Substitutions in a nanobody directed at the amidase XlyA

The target was a sequence from the Bacillaceae N-acetylmuramoyl-L-alanine amidase XlyA: MNLIETSDLTKYDASNEEVYHIVKKGDSVSGLAKAYGSTQVQIQQWNGLVDLSLIKVNQRLRVNEF

The starting binder was a nanobody of 120 residues: QVQLQESGGGLVQAGGSLRLSCAASGSTSSVFIMGWYRQAPGKEREQVAGIFNNGKTYYADSVKGRFTISRDNDTVYLQMNSLKPEDTAVYYCAAAALLPGSSDYTKTYWGQGTQVTVSS

Predicted starting complex, target first:
Amino acid sequence: MNLIETSDLTKYDASNEEVYHIVKKGDSVSGLAKAYGSTQVQIQQWNGLVDLSLIKVNQRLRVNEF
Amino acid sequence: QVQLQESGGGLVQAGGSLRLSCAASGSTSSVFIMGWYRQAPGKEREQVAGIFNNGKTYYADSVKGRFTISRDNDTVYLQMNSLKPEDTAVYYCAAAALLPGSSDYTKTYWGQGTQVTVSS
Repeated sequence: MNLIETSDLTKYDASNEEVYHIVKKGDSVSGLAKAYGSTQVQIQQWNGLVDLSLIKVNQRLRVNEF
Repeated sequence: QVQLQESGGGLVQAGGSLRLSCAASGSTSSVFIMGWYRQAPGKEREQVAGIFNNGKTYYADSVKGRFTISRDNDTVYLQMNSLKPEDTAVYYCAAAALLPGSSDYTKTYWGQGTQVTVSS
């Protein structure tokens, strides 16, 4: 049993960075909000979206609070 | 209920400019973002720009540096410079408002659209 490297895993906390999701077929803002622990209005605000239902495949959306 | 009235569309030569206006009326107090979408024949409607109540702005990559969205009270403007034939579309004003009693549900209101045609 190896006890090393636990400290190295804690150094790579990505929670301090913006996370972007590339929209794929079947995605919805409500589903992304649930998956990333955000709200629909937050995603709307971070990305300047007026209509949440009009996202396009390959659109890059910020999905986390930073 | 929010009503949106667009104006300012028309025909312009490539390289030219147009300014679109969108006046919002009705129950506008819950509107927190307004913006512009466009739809060319045979294509999906796409967001071009948005502006929040606090003045923060967003642009699609295809229009950055050429289009400027601005707001004066309940009227939103889209200044379109360096127009290209690819910008030819019906442009729609849109507004999102929070539903009463909700912090996460919104309704989108739409104008009827104004045609922009850019000739080469």

The site comprised target residues Q40, V41 and Q44 to N47 in helix, and T39, G48 to L52, L54 and K56 in loops. The nanobody gathered I33, Y37, A94 and A96 around target V50, while its CDR loops lay against the helix. Numbering is sequential along each chain and follows no antibody scheme. Every structure and binding outcome described here was computed rather than measured.

The first round tested T106→I in CDR3, where threonine only grazed target V41, Q44 and L52. Predicted binding was weaker, and the starting design remained the current lead. The variant could not be placed reliably on the target, so its contacts offered no explanation.

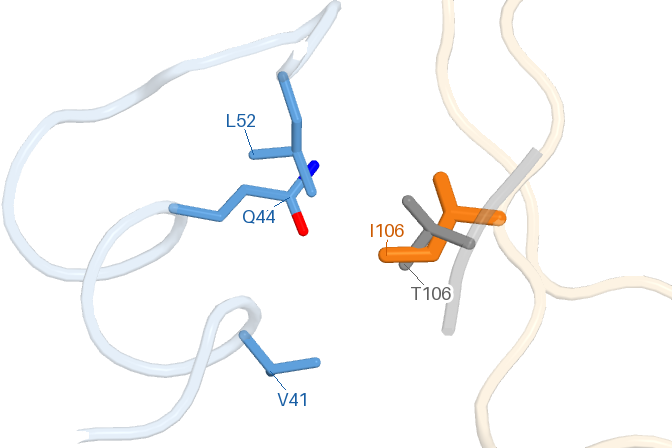
T106→I beside target V41, Q44 and L52, with the old side chain in gray, the new one in orange and target residues in blue. In every panel, a dashed line is a polar contact in that particular model; some don't hold up in repeat predictions, and the text doesn't count them.

Next came Y58→V in CDR2. The tyrosine lay against target W46, N47 and G48 and hydrogen-bonded to the backbone of Q45 and W46. Predicted affinity rose, and the variant became the current lead. Valine touched only target G48, but binder F32 gained contact with target Q45, binder R45 met target L54, and binder Y37 bonded to the backbone of target V50. The smaller residue may have let the nanobody settle more closely elsewhere.

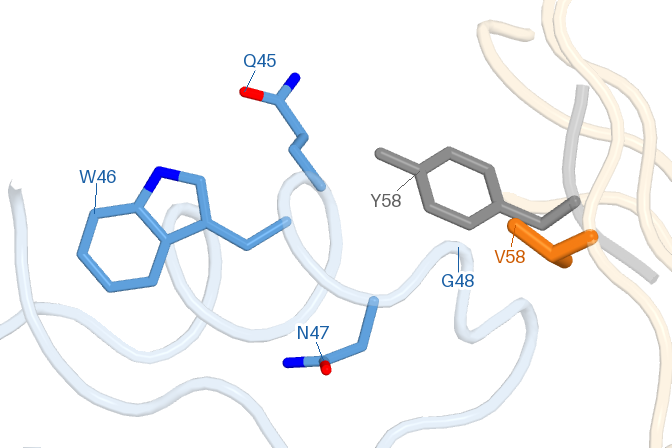
Y58→V beside target Q45, W46, N47 and G48.

The substitution G50→S added a side chain at a CDR2 position with no consistent target contact. The result was expected to be a weaker binder and was set aside. Serine bonded to the backbone of target G48, and other contacts formed, although binder F32 lost target Q45. These mixed changes did not clearly explain the decline.

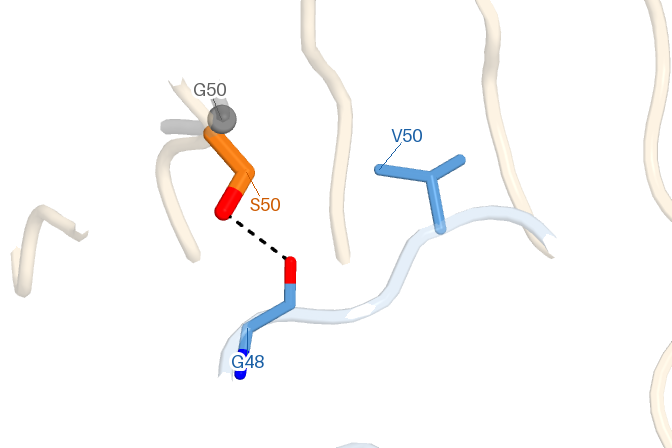
G50→S near target G48 and V50.

In V58→H, a polar ring replaced the valine resting on target G48. Predicted affinity fell. No dependable binding arrangement emerged, leaving the cause uncertain.

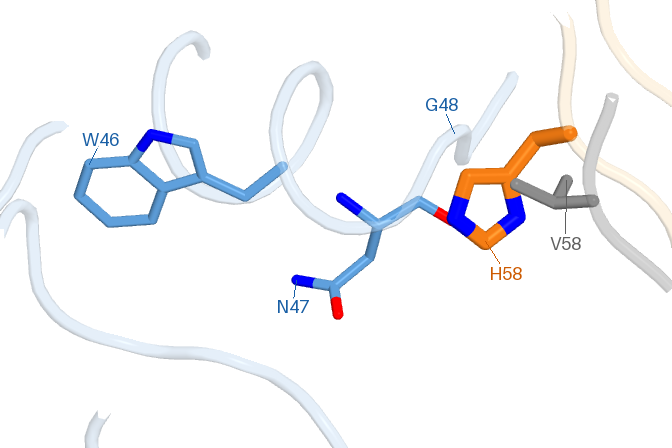
V58→H with target W46, N47 and G48.

The same contact with target G48 was probed by V58→L, which lengthened the side chain but kept it aliphatic. Predicted binding was weaker, so valine stayed. The placement was again uncertain, but the outcome suggested that hydrophobicity alone did not account for the benefit of valine.

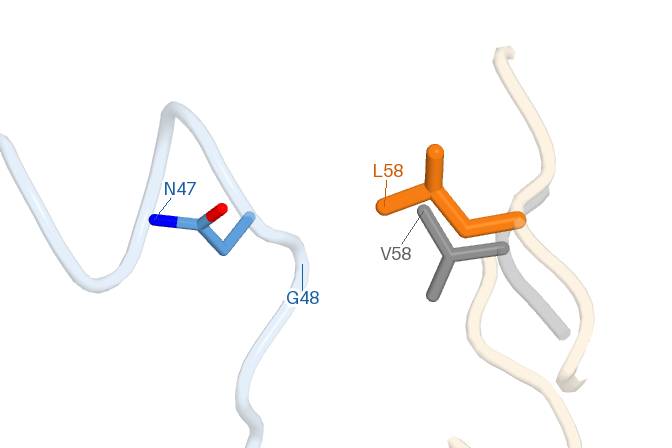
V58→L next to target N47 and G48.

The following round made T106→S. In the current lead, this threonine pressed against target Q44 and hydrogen-bonded to it. Predicted affinity rose sharply, and serine was carried forward alongside V58. It kept the hydrogen bond without the packing. Binder D104 gained a backbone-to-backbone bond with target V41, binder Y105 met target Q40, and binder W110 bonded to target D51. Removing a methyl group probably let CDR3 sit better against the helix while preserving the useful hydroxyl.

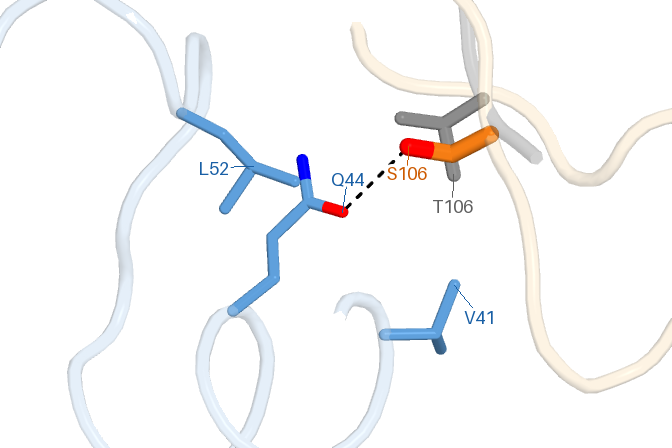
T106→S beside target V41, Q44 and L52.

Nearby, T108→R replaced a threonine that bonded to the backbone of target V50 and contacted both V50 and D51. Predicted binding was much weaker, and no reliable complex was obtained. Although arginine might in principle pair with target D51, its length probably did not suit a place where a short residue met the backbone.

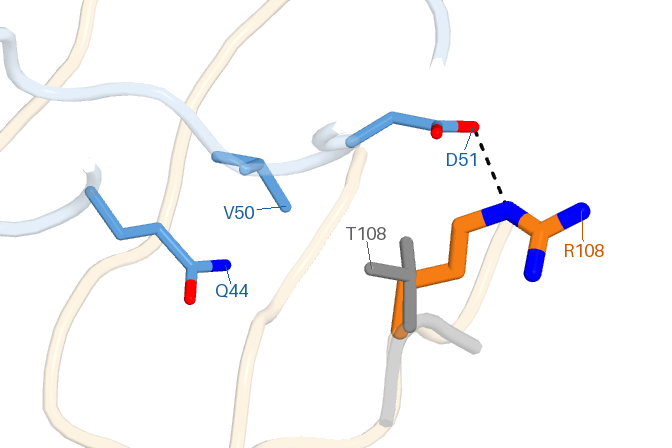
T108→R with target Q44, V50 and D51.

The substitution D104→F altered a CDR3 residue that leaned on target T39 and shared a backbone hydrogen bond with target V41. Predicted affinity fell, and aspartate was retained. Phenylalanine preserved both interactions, so the contacts did not explain the loss.

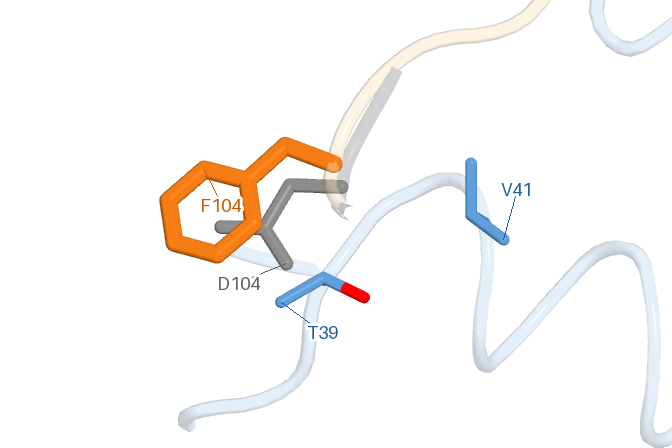
D104→F beside target T39 and V41.

In CDR1, F32→L removed an aromatic ring from target Q44 and Q45. This variant was expected to be a weaker binder. Leucine touched target V41 instead, and binder I33 gained target L49. A broad, flat ring apparently covered the two glutamines better than a branched chain could.

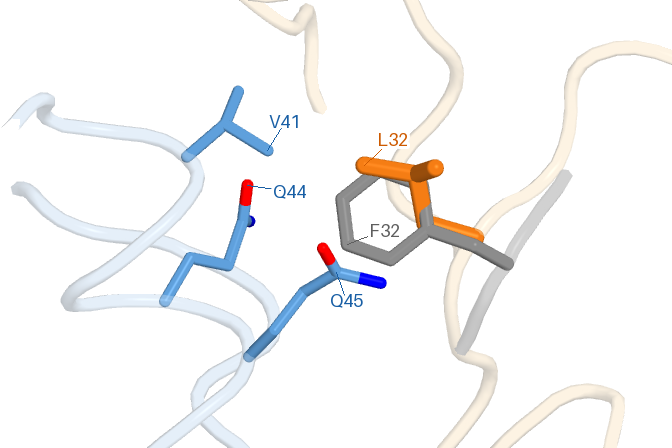
F32→L near target V41, Q44 and Q45.

At the adjacent position, I33→W enlarged a residue nestled against target G48 and V50. Predicted affinity fell steeply, and the variant had no well-defined position on the target. The indole was probably too bulky to fit so close to the target loop.

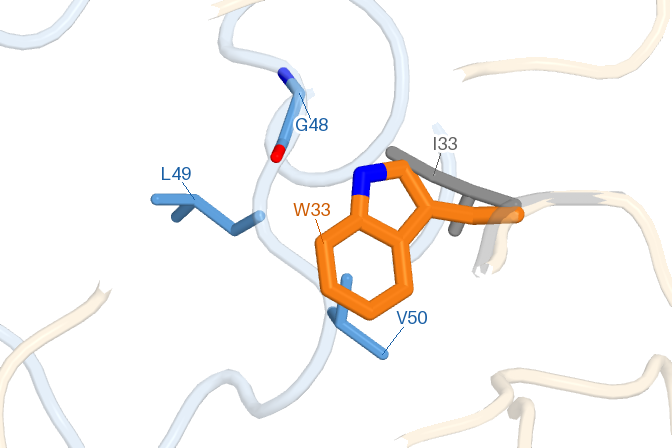
I33→W, overlaid on the earlier design's pose, with target G48, L49 and V50.

The next substitution, S103→P, constrained the CDR3 backbone at a serine that only brushed target V41. Predicted binding was essentially unchanged, and the current lead stood. Proline remained just as peripheral. Binder Y37 lost its packing with target D51 and binder D104 its backbone bond to target V41, with no evident net cost.

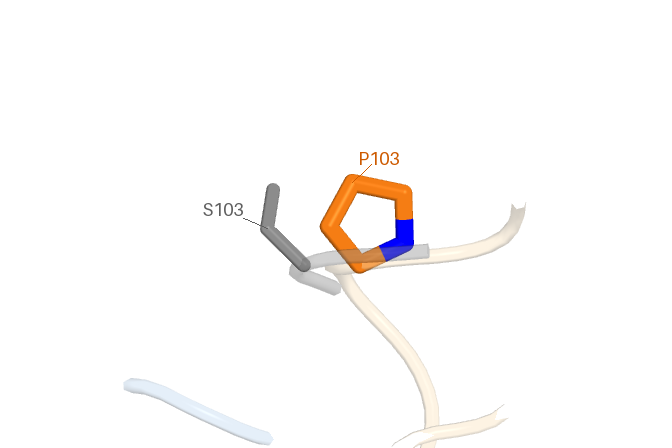
S103→P, with no target residue near enough to be drawn.

In CDR2, F52→L replaced a ring lying on target Q45 and G48. Predicted binding was stronger, and leucine joined V58 and S106 in the current lead. It kept only the contact with target Q45, while binder F32 reached target V41 and binder K56 bonded to the backbone of target W46. Binder Y37 and T108 gave up some contacts in the region of target V50 and D51. The smaller side chain may have allowed a favorable shift toward the helix.

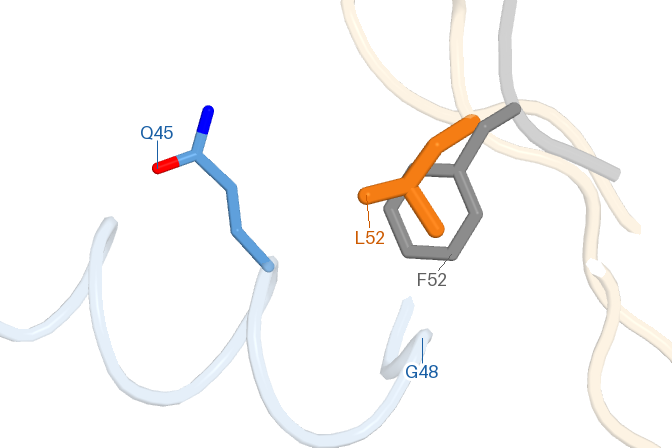
F52→L beside target Q45 and G48.

The substitution F32→Y added a hydroxyl to the ring that now covered target V41, Q44 and Q45. The variant was expected to be a much weaker binder. Tyrosine kept those contacts and bonded to target Q44, but binder D104 lost its bond to target V41, binder Y105 left target Q40, and binder T108 traded its bond to the backbone of target V50 for one to D51. Accommodating the hydroxyl seemed to disturb CDR3, costing more than the new bonds returned.

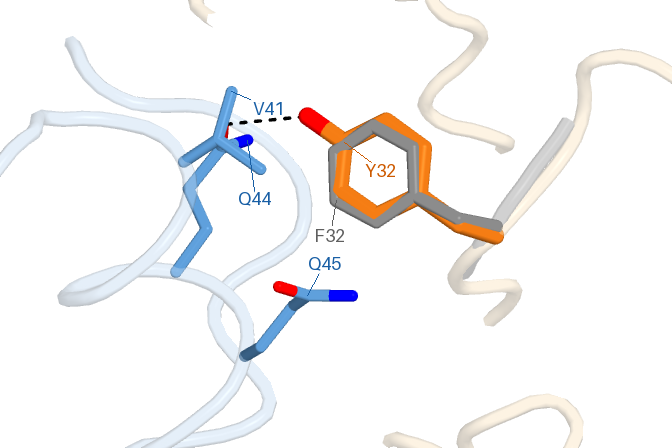
F32→Y with target V41, Q44 and Q45.

Within CDR3, L98→P replaced a leucine resting against target V41. Predicted affinity fell sharply. Proline made no consistent contact, and target D51 exchanged its hydrogen bond with binder W110 for one with binder T108. Lost hydrophobic packing and a restricted backbone could both have contributed.

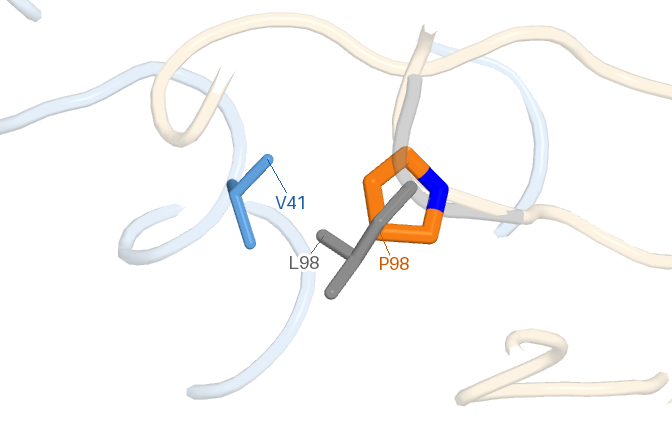
L98→P near target V41.

The round after that, V58→Y, restored the original residue where valine touched target G48. Predicted affinity was about the same, and valine was kept. Tyrosine recovered its former contacts along target Q45 to G48, while binder K56 lost its bond to target W46. The earlier advantage of valine thus appeared to depend on context, since binder positions 52 and 106 had changed in between.

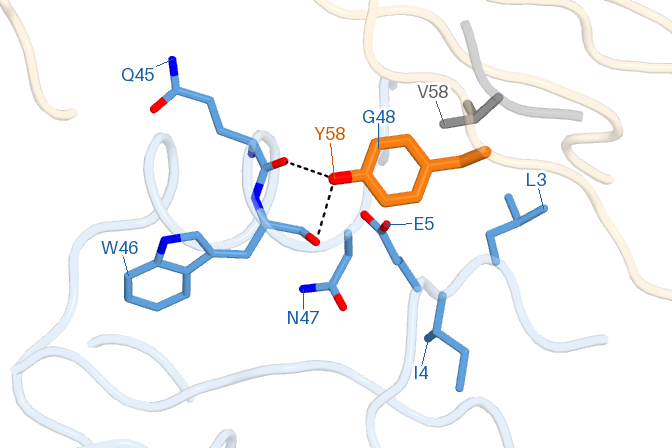
V58→Y with target Q45 to G48 and L3 to E5.

The substitution I33→V trimmed a residue that by now contacted target Q44, G48 and V50. Predicted binding held steady, and isoleucine remained. Valine lost target Q44 but retained G48 and V50, suggesting that the loop contacts were the ones that mattered.

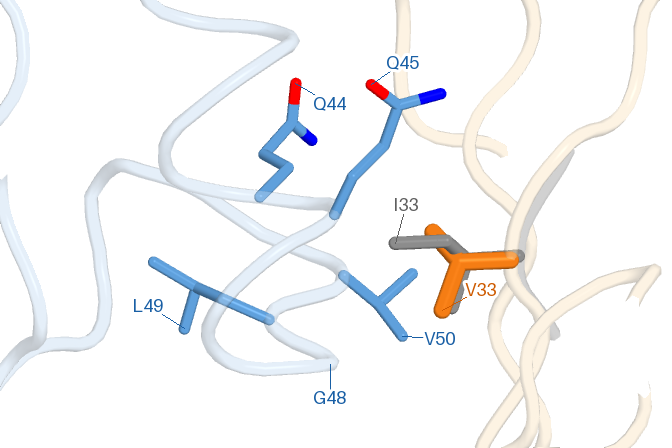
I33→V beside target Q44, Q45, G48, L49 and V50.

With I33→Q, a polar amide replaced the same isoleucine against target Q44, G48 and V50. Predicted binding was far weaker. Glutamine bonded to the backbone of target Q44 and L49 and still touched G48, but no longer packed against V50. Together with the valine and tryptophan results, this implied a need for compact hydrophobic contact that hydrogen bonds could not replace.

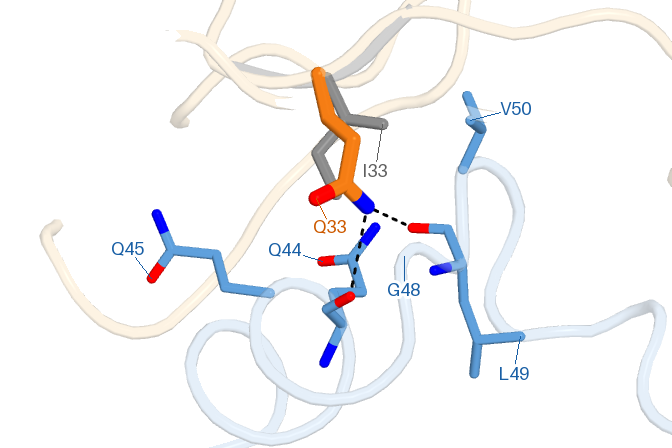
I33→Q beside target Q44, Q45, G48, L49 and V50.

The substitution S106→Q put a longer polar residue in place of the serine bonded to target Q44. Predicted affinity fell, so serine stayed. Glutamine kept that bond and packed against target V41, Q44 and L52, yet binder D104 lost its bond to target V41 and binder Y105 left target Q40. Both interactions had arrived with serine, supporting the inference that extra bulk here unseated the neighboring part of CDR3.

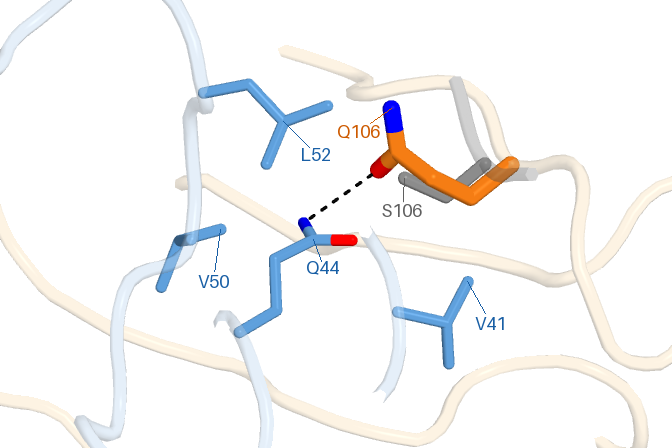
S106→Q near target V41, Q44, V50 and L52.

The best design carried F52→L, Y58→V and T106→S. Its interface was modelled with confidence, and it was expected to be a much stronger binder than the starting nanobody. Its sequence was: QVQLQESGGGLVQAGGSLRLSCAASGSTSSVFIMGWYRQAPGKEREQVAGILNNGKTVYADSVKGRFTISRDNDTVYLQMNSLKPEDTAVYYCAAAALLPGSSDYSKTYWGQGTQVTVSS

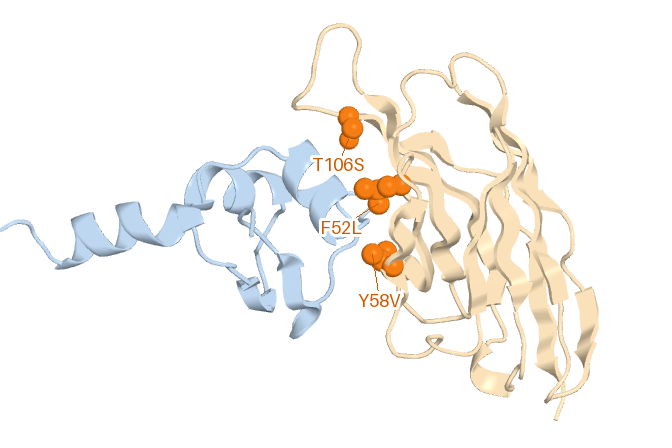
The final complex, with the target in pale blue, the binder in pale orange and the side chains that differ from the start as orange spheres.

Overall, the predictions favored a binder that enclosed target V50 with I33, Y37, A94 and A96 and covered target V41 with F32 and L98. Binder position 33 was best served by isoleucine or valine, and position 32 by phenylalanine. The framework also contributed, although it was never varied: binder Q47 bonded to the target loop backbone, binder Y37, R45 and W110 met target L54, and binder E46 formed a salt bridge with target K56.

In the binder's CDR3, the predictions favored short hydroxyl-bearing residues, serine at 106 and threonine at 108, with aspartate preferred to phenylalanine at 104. In CDR2 they favored leucine at 52 and, in the final background, either valine or tyrosine at 58. They disfavored a bulky or polar residue at 33, leucine or tyrosine at 32, serine at 50, histidine or leucine at 58, proline at 98, and larger side chains at 106 or 108. On this surface, a side chain that let its neighbors fit tended to do more for predicted affinity than one that added contacts of its own.